A binder at this site had to satisfy two kinds of chemistry at once. The target, an ASCH domain-containing protein from the TACK group, presented greasy leucine and isoleucine side chains among positively charged lysines and arginines and exposed backbone groups. The loops of an antibody Fv had to cover the former while finding partners for the latter.

Target sequence: MPTFLAKKEVFIWLMQGKKTIDVRKGNPQRGGTIQFICGPHRLLLRVVETQSGRLSDVIRPDNFRQVIPSATSVDDAVAYLRRIYGVYDGVFTAYTVAP

Starting Fv: VH: QVQLVQSGAEVKKPGASVKVSCKASGYTFDDYNISWVRQAPGQGLEWMGVIDSVDNTAYAQKLQGRVTMTTDTSTSTAYMELRSLRSDDTAVYYCARLKDSAADVWGQGTTVTVSS VL: DIQMTQSPSSLSASVGDRVTITCRASEDIDNYLSWYQQKPGKAPKLLIYAASTLQTGVPSRFSGSGSGTDFTLTISSLQPEDFATYYCQQFQPPFTFGQGTKLEIK

Co-folded model of the target and the binder:
């Protein structure tokens, strides 16, 4: 089971079900469940599917709101993730998750 | 070969701070979390906290307010700083990589001695 | 916080013995439990993760079982290099350890 730490805003989006796709650096970690952690709080979400690629491959016009609920465009969602991940230009994995 | 190499032993006075480094090699640092664990002389393992490569953290409640964990991804290095040191903070401090809900690779440990 | 209670706290055994160490969680932790071996002056070494999965390079005489709250580490035939302290750890925050089990030569 992967353990993913999250910023408070991101964790709230996951709890609300507004965010259903979580994008992380690297190749897919194995497991049918992800443990999300924000401080003392945890949330278990089931992995529905994974997709790996460059950031531009995994964030698309059809999914960017599920990645970053506050985003108004793909570019806006990418900019949000760039503030977190910087200029890293390797593999990202998108985890589609559900309760 | 996956390896975590920690900074050297430290001797501190009560009230001081200590910052231990943990340099990773042989894997993609950004892919995994780093956990910090300490062990007082003759005692068991005590979990201190966990950090990811973008500096999200979760700390043991006992240490909340005294501990700060950070990373520098350009050097593949994790850091743990413990402030307001007390004699009961004397311990060996370990970093460990978390993979598959397990600490699968450990640093060699850093001895911190807090003496009045 | 989830408390992890190991039994026994210490144990004397002979080479060739079958050894069983238990770990009990104060709450259901599913199978998110790992076992470590630690020798004096050394870092802990992962033996078992996900309650029962043997870590690569660990001898097959080590096995783990259990789920929920009750977990067991078994050494089927004790070897001289197995005399150490053993710890369980659970992986719901905070990621607490058991207090340890010291395995000594008889």
């Amino acid at each position: 089971m992967p353990t993913f730490l999250a910023k408070k805003e991101v964790f709230i989006w996951l709890m609300q079900g507004k965010k259903t796709i979580d994008v992380r650096k690297g190749n897919p970690q194995r497991g049918g469940t992800i443990q999300f952690i924000c401080g003392p709080h945890r949330l278990l979400l089931r992995v529905v599917e994974t997709q790996s690629g460059r950031l531009s491959d995994v964030i698309r016009p059809d999914n960017f709101r599920q990645v970053i609920p506050s985003a108004t465009s793909v570019d806006d969602a990418v900019a949000y993730l760039r503030r977190i991940y910087g200029v890293y230009d390797g593999v990202f994995t998108a985890y589609t998750v559900a309760p | 070969q996956v390896q975590l190499v920690q900074s050297g032993a430290e001797v501190k006075k009560p009230g001081a701070s200590v910052k231990v480094s943990c340099k990773a090699s042989g894997y993609t640092f950004d892919d995994y979390n780093i956990s910090w664990v300490r062990q007082a002389p003759g005692q068991g393992l005590e979990w201190m906290g966990v950090i990811d490569s973008v500096d999200n953290t979760a700390y043991a409640q006992k240490l909340q307010g005294r501990v700060t964990m950070t990373t520098d991804t350009s050097t593949s290095t994790a850091y743990m700083e413990l402030r307001s040191l007390r004699s009961d903070d004397t311990a060996v401090y370990y970093c460990a990589r978390l993979k598959d809900s397990a600490a699968d690779v450990w640093g060699q440990g850093t001895t911190v001695t807090v003496s009045s | 916080d989830i408390q992890m209670t190991q039994s026994p706290s210490s144990l004397s055994a002979s080479v060739g013995d079958r050894v069983t160490i238990t770990c009990r969680a104060s709450e259901d932790i599913d199978n998110y439990l790992s076992w470590y071996q630690q020798k004096p002056g050394k870092a802990p070494k992962l033996l078992i993760y996900a309650a029962s999965t043997l870590q690569t390079g660990v001898p097959s005489r080590f096995s783990g079982s259990g789920s929920g709250t009750d977990f067991t580490l078994t050494i089927s035939s004790l070897q001289p290099e197995d005399f150490a302290t053993y710890y369980c750890q659970q992986f719901q925050p905070p990621f607490t350890f058991g207090q340890g089990t010291k395995l000594e030569i008889k």

All structures and changes in binding described here were computed, with each variant judged on its predicted interface, and none was measured. Numbering runs sequentially along each chain. Antibody residues are marked VH or VL, and unmarked residues belong to the target. The starting Fv served as the current lead at the outset.

The first candidate combined VH N33D in CDR-H1 with VL F95H in CDR-L3. The asparagine had hydrogen-bonded to the backbone of T3, and the phenylalanine had rested on I37. Computed binding went down sharply, and no reliable docking arrangement emerged. Losing an amide donor or making a hydrophobic contact more polar could each have been responsible.

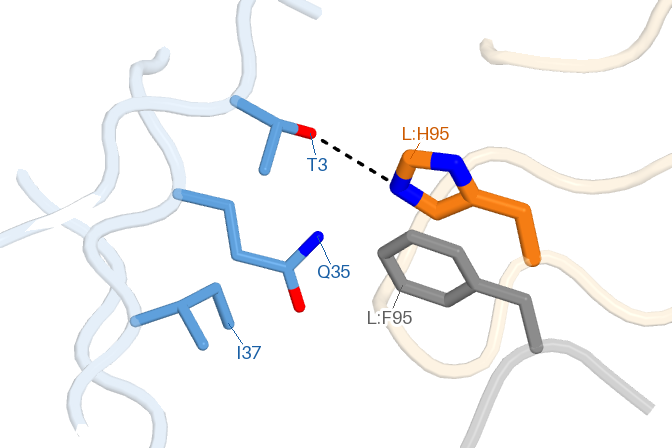
VL F95H is shown with T3, Q35 and I37, with the old side chain in gray, the new one in orange and target residues in blue. Each close-up shows one of several predicted models, with close polar atoms joined by dashes; the text goes by what most predictions agree on, which may be fewer bonds.

Next came VH D30N, VH Y32W and VL F95Y. The original residues had, respectively, formed a salt bridge with K25, leaned on Q29 and covered I37. The modelled interface deteriorated severely, and the Fv docked differently. VH N30 now bonded to T3 and Q29, VH W32 only grazed T3 and Q35, and VL Y95 lay against G39. Removing the charge that paired with K25 may have helped dislodge it.

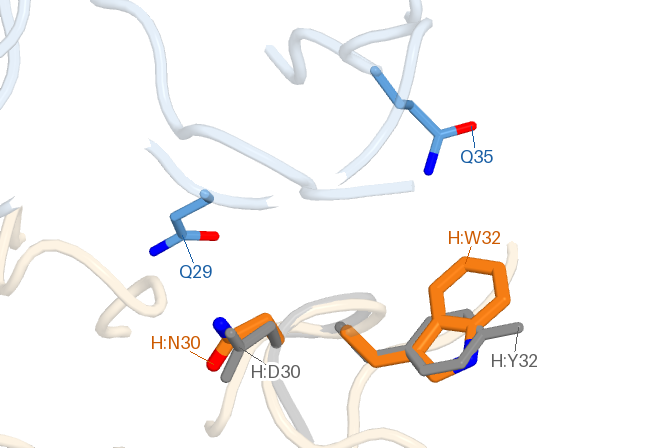
VH D30N and VH Y32W are shown near Q29 and Q35, with the old binder laid onto the new pose.

In CDR-L3, VL F91Y and VL Q92L altered a residue whose backbone bonded to Q35 and a neighbor that hydrogen-bonded to R42. This candidate was expected to be a weaker binder. The tyrosine kept the backbone bond and reached M1, while the leucine left R42 for L44. Farther away, VH V54 lost Y85 and VH A58 lost G39, so a small shift across the interface may have outweighed the local gains.

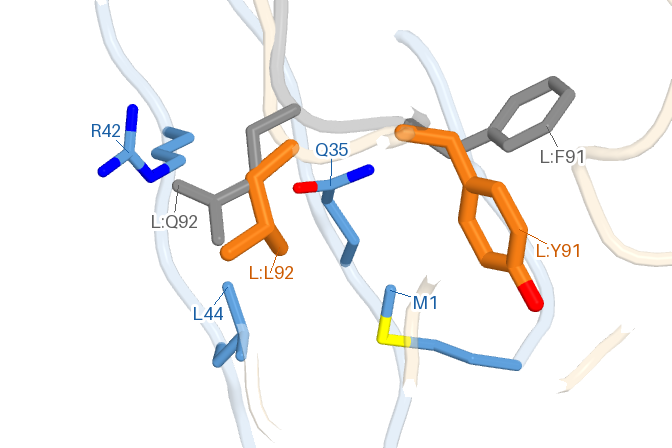
VL Q92L and VL F91Y are shown with M1, Q35, R42 and L44.

Another candidate carried VH Y32R, VH D52N and VL F91L. The tyrosine had touched Q29, the CDR-H2 aspartate had skimmed L5 and R24, and the phenylalanine had made the backbone bond to Q35. Computed binding went down. That bond survived and VH N52 settled against L5, but VH R32 found no lasting partner and VH N56 lost its hydrogen bond to K7. Making the Fv more positive probably suited this basic surface poorly.

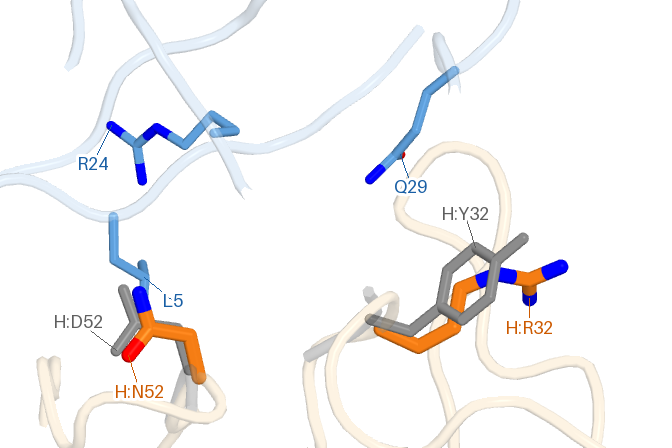
VH D52N and VH Y32R are shown with L5, R24 and Q29.

VL Y32I, replacing the CDR-L1 ring that lay against M1, was then paired with VL F91Y at the backbone contact to Q35. The pair was expected to hurt. Both contacts persisted, and VH S101 even gained hydrogen bonds to T3, so the contacts did not explain the decline. Every candidate that replaced VL F91 had fallen behind, though always with other mutations present.

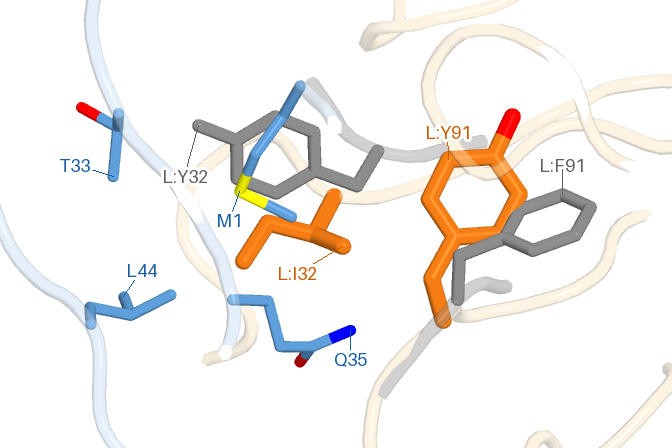
VL Y32I and VL F91Y are shown with M1, T33, Q35 and L44.

VH N33T, tested alone, changed the residue that hydrogen-bonded to the T3 backbone. The modelled interface deteriorated. Threonine only brushed T3 and L5, and the bond was gone. Its short, branched side chain apparently could not place a polar group where the asparagine amide had reached.

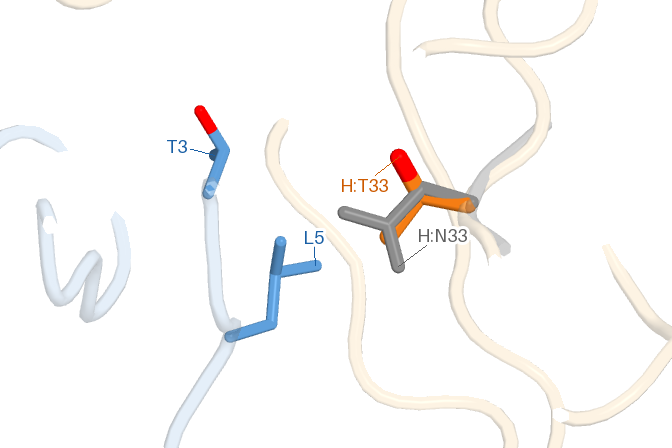
VH N33T is shown with T3 and L5.

The following candidate joined VH Y32Q, at the Q29 contact, to VL P93E, where proline had nestled against I37 and R42. It was expected to be a much weaker binder. The glutamate formed a salt bridge with R42 but gave up I37, VL Q92 lost its hydrogen bond to R42, and VH Q32 held no persistent contact. The new ion pair may have been poor compensation for putting a charge beside a hydrophobic patch.

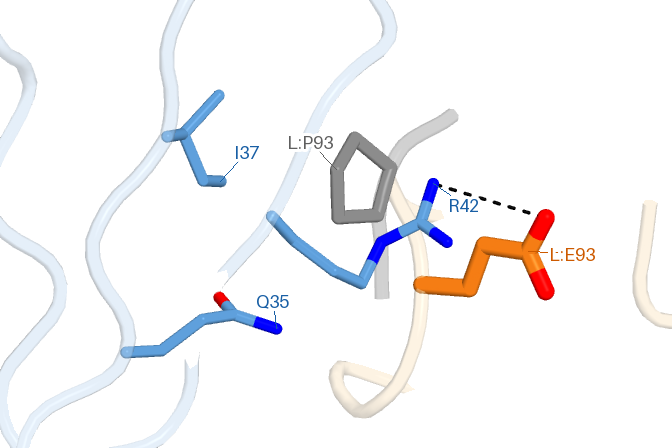
VL P93E is shown with Q35, I37 and R42.

VH Y32I by itself replaced the ring that leaned on Q29. Computed binding stayed about level, and the current lead was retained. Isoleucine made no consistent contact, and the salt bridge from VH D30 to K25 also disappeared. Neither interaction seemed indispensable, which suggested that the earlier large losses involved more than giving up these contacts.

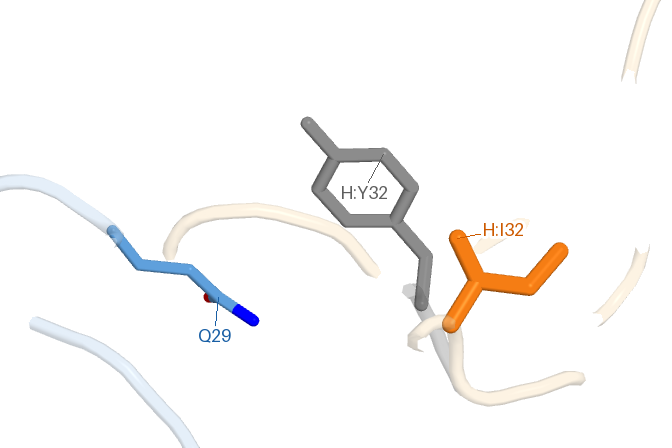
VH Y32I is shown with Q29.

VH I51T changed a CDR-H2 residue at the fringe of L5, and VL Y32L accompanied it at the M1 contact. The modelled interface was essentially unchanged, so neither mutation was kept. Threonine remained marginal to L5, and leucine still lay against M1. A nonpolar side chain without a ring appeared adequate beside that methionine.

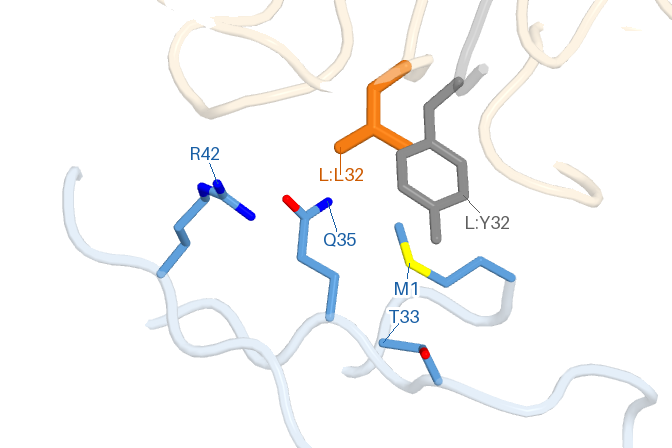
VL Y32L is shown with M1, T33, Q35 and R42.

VH N33Y and VH V54N then replaced the hydrogen-bonding partner of T3 and the CDR-H2 valine that sat against helical residues I84 and Y85. Computed binding fell steeply. The complex could not be placed with confidence, leaving no new contacts to interpret. Added bulk beside T3 and lost hydrophobic contact at the helix were both plausible causes.

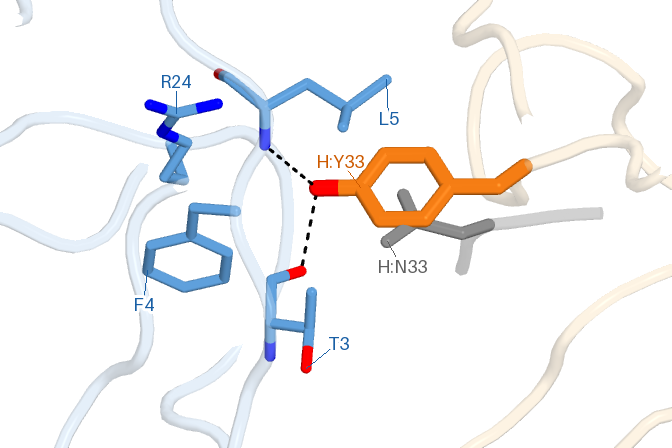
VH N33Y is shown with T3, F4, L5 and R24.

VH V54R changed the same contact with I84 and Y85, together with VH A58T, where alanine had touched G39. These mutations were expected to hurt badly. Threonine added a hydrogen bond to the G39 backbone, but arginine kept only I84 and brought its positive charge close to R24. VH V50 also lost L5. Repulsion between the arginines was a likely contributor.

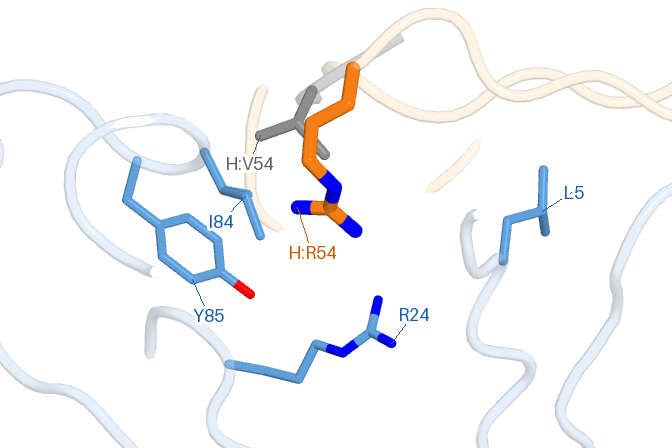
VH V54R is shown with L5, R24, I84 and Y85.

The next candidate combined VH V54D, VH T57A and VL Q92L. The valine had covered I84 and Y85, the threonine had grazed L5 and G39, and the glutamine had bonded to R42. The modelled interface improved, and all three mutations entered the current lead. VH D54 kept both helix contacts and formed a salt bridge with K25, which also gained a hydrogen bond from VH S53. VH A57 stayed peripheral, while VL L92 lay along R42 and VL E27 paired with that arginine's charge. No mutation was isolated, but the contrast with the asparagine and arginine candidates suggested that negative charge suited VH position 54.

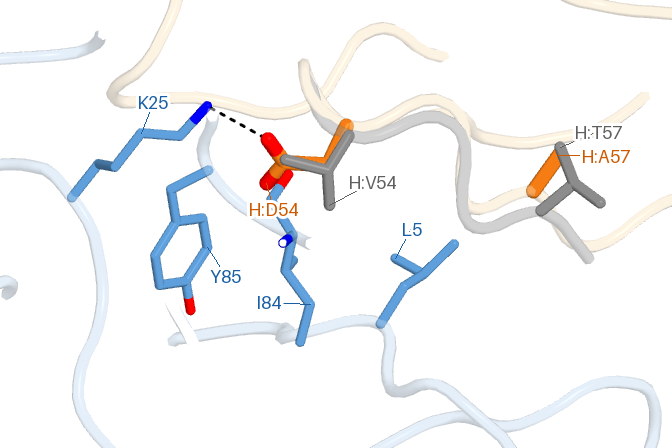
VH V54D and VH T57A are shown with L5, K25, I84 and Y85.

On this background, VH D31E lengthened a CDR-H1 residue whose backbone had bonded to Q29. Computed binding went up, and the mutation was carried forward. Glutamate rested against G26 in place of the Q29 bond. The extra methylene probably gave it better reach along the target loop while preserving the negative charge.

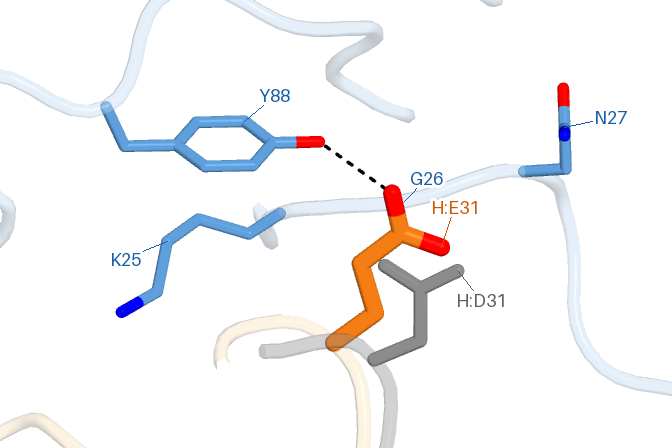
VH D31E is shown with K25, G26, N27 and Y88.

VL D30N, at a CDR-L1 position with no regular target contact, came with VL P93F, where proline now touched Q35, I37 and R42. This candidate was expected to be a stronger binder and became the current lead. The asparagine stayed uninvolved. Phenylalanine spread over I37, P40 and R42 and made backbone hydrogen bonds to Q35 and R42, while VH D30 gained a backbone bond to K25. A broad ring, plus the backbone NH that proline lacks, offered the likeliest explanation.

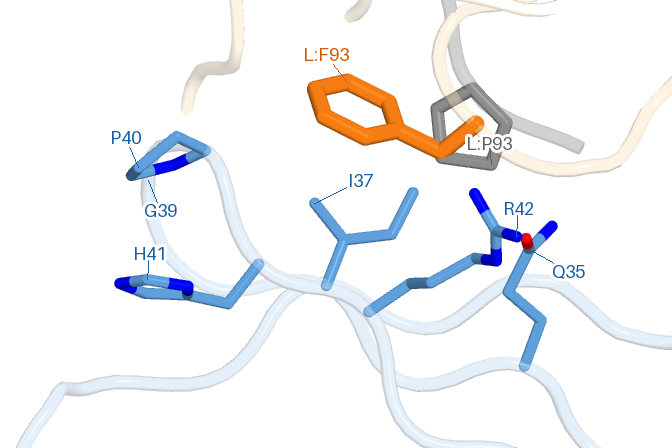
VL P93F is shown with Q35, I37, G39, P40, H41 and R42.

VL F93P then put proline back at that contact with Q35, I37, P40 and R42, alongside VH D100N in CDR-H3, where aspartate had lightly touched M1 and R30. The modelled interface deteriorated. Proline lost P40 and the backbone bond to Q35, VH N100 only skimmed M1, and the VH D30 backbone bond to K25 vanished. This supported a role for the ring, although the lost negative charge could also have mattered.

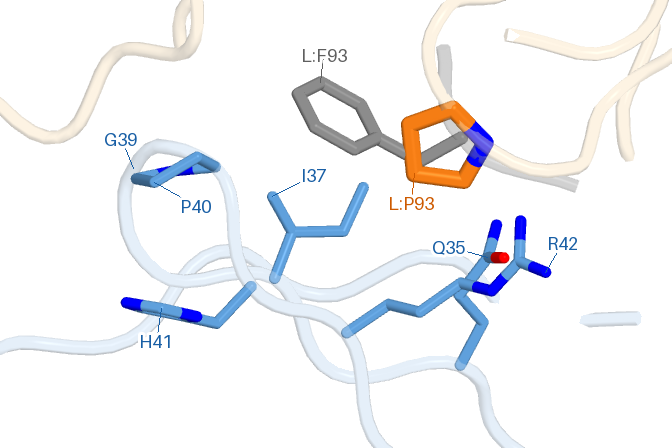
VL F93P is shown with Q35, I37, G39, P40, H41 and R42.

VH N56I replaced a residue that touched L5 and hydrogen-bonded to K7, while VL F93Y added a hydroxyl to the ring over I37, P40 and R42. Computed binding hardly moved, and the current lead stood. Isoleucine traded the hydrogen bond for nonpolar contact along L5, A6 and K7. Tyrosine kept the existing contacts, reached H41 and bonded to the G39 backbone. However, VH E31 lost the hold it had by then on Y88, and the VH D30 backbone bond to K25 broke, so gains and losses may have cancelled.

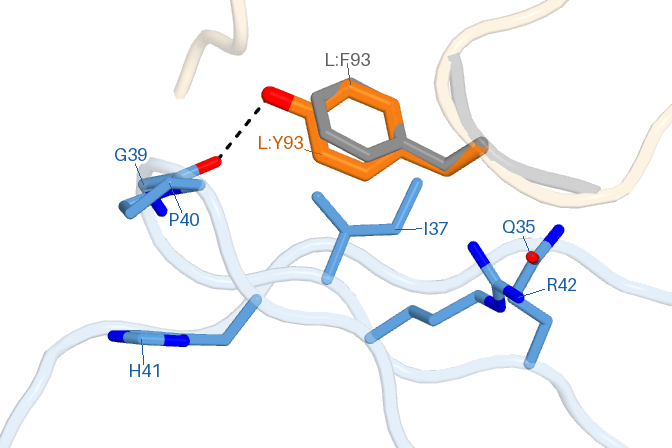
VL F93Y is shown with Q35, I37, G39, P40, H41 and R42.

A further candidate carried VH D30I, VH N33Y and VL F93L. The aspartate had engaged K25 and Y88, the asparagine had bonded to T3, and the phenylalanine had covered I37, P40 and R42. Computed binding dropped heavily. VH I30 kept only Y88, and VH E31 lost both G26 and Y88. VH Y33 retained a bond to the T3 backbone and pressed on T3 and L5, while VL L93 still covered the patch but lost the backbone bond to R42. Disruption of CDR-H1 seemed the likeliest cause, though the mutations were not separated.

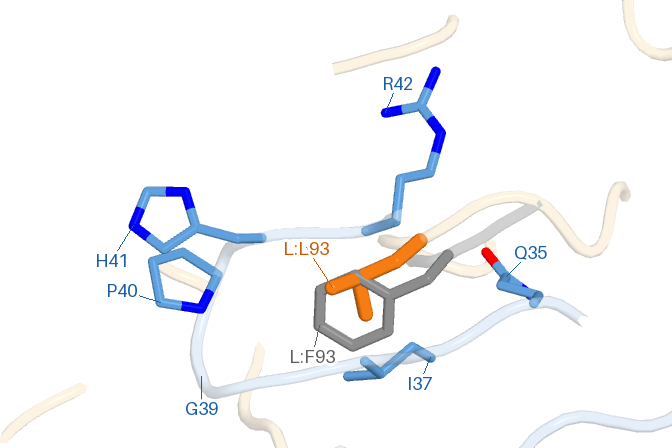
VL F93L is shown with Q35, I37, G39, P40, H41 and R42.

The best design overall therefore carried VH D31E, V54D and T57A with VL D30N, Q92L and P93F. Its interface was predicted with confidence, and it was expected to be a much stronger binder than the starting Fv.

Final Fv: VH: QVQLVQSGAEVKKPGASVKVSCKASGYTFDEYNISWVRQAPGQGLEWMGVIDSDDNAAYAQKLQGRVTMTTDTSTSTAYMELRSLRSDDTAVYYCARLKDSAADVWGQGTTVTVSS VL: DIQMTQSPSSLSASVGDRVTITCRASEDINNYLSWYQQKPGKAPKLLIYAASTLQTGVPSRFSGSGSGTDFTLTISSLQPEDFATYYCQQFLFPFTFGQGTKLEIK

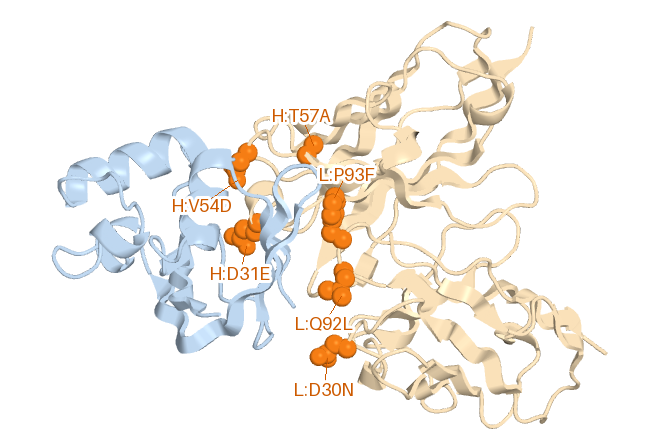
The whole final complex is shown with the target in pale blue, the binder in pale orange and the side chains that differ from the start as orange spheres.

For this target, the predictions favored acidic and polar groups around K25 and the neighboring loop. VH D54 paired with the lysine while still covering I84 and Y85, VH S53 and VH D30 hydrogen-bonded to it, and the longer acid at VH position 31 reached G26 and Y88. They also favored asparagine at VH position 33 for the T3 backbone, since every candidate that replaced it fell behind. VH V50 and VH N56 covered L5, with the latter also bonding to K7.

On the light-chain side, the predictions favored an aromatic ring at VL position 93 over I37, P40 and R42, with its backbone free to hydrogen-bond. VL E27 supplied the countercharge for R42, VL L92 ended up against L44, and VL position 32 appeared to accept tyrosine or leucine beside M1. Keeping phenylalanine at VL positions 91 and 95 looked prudent, although neither was tested alone. The changes to avoid, as inferred mostly from combined mutations, were positive charge near R24 and K25, an acid beside I37, and polar contacts gained at the cost of existing hydrophobic ones.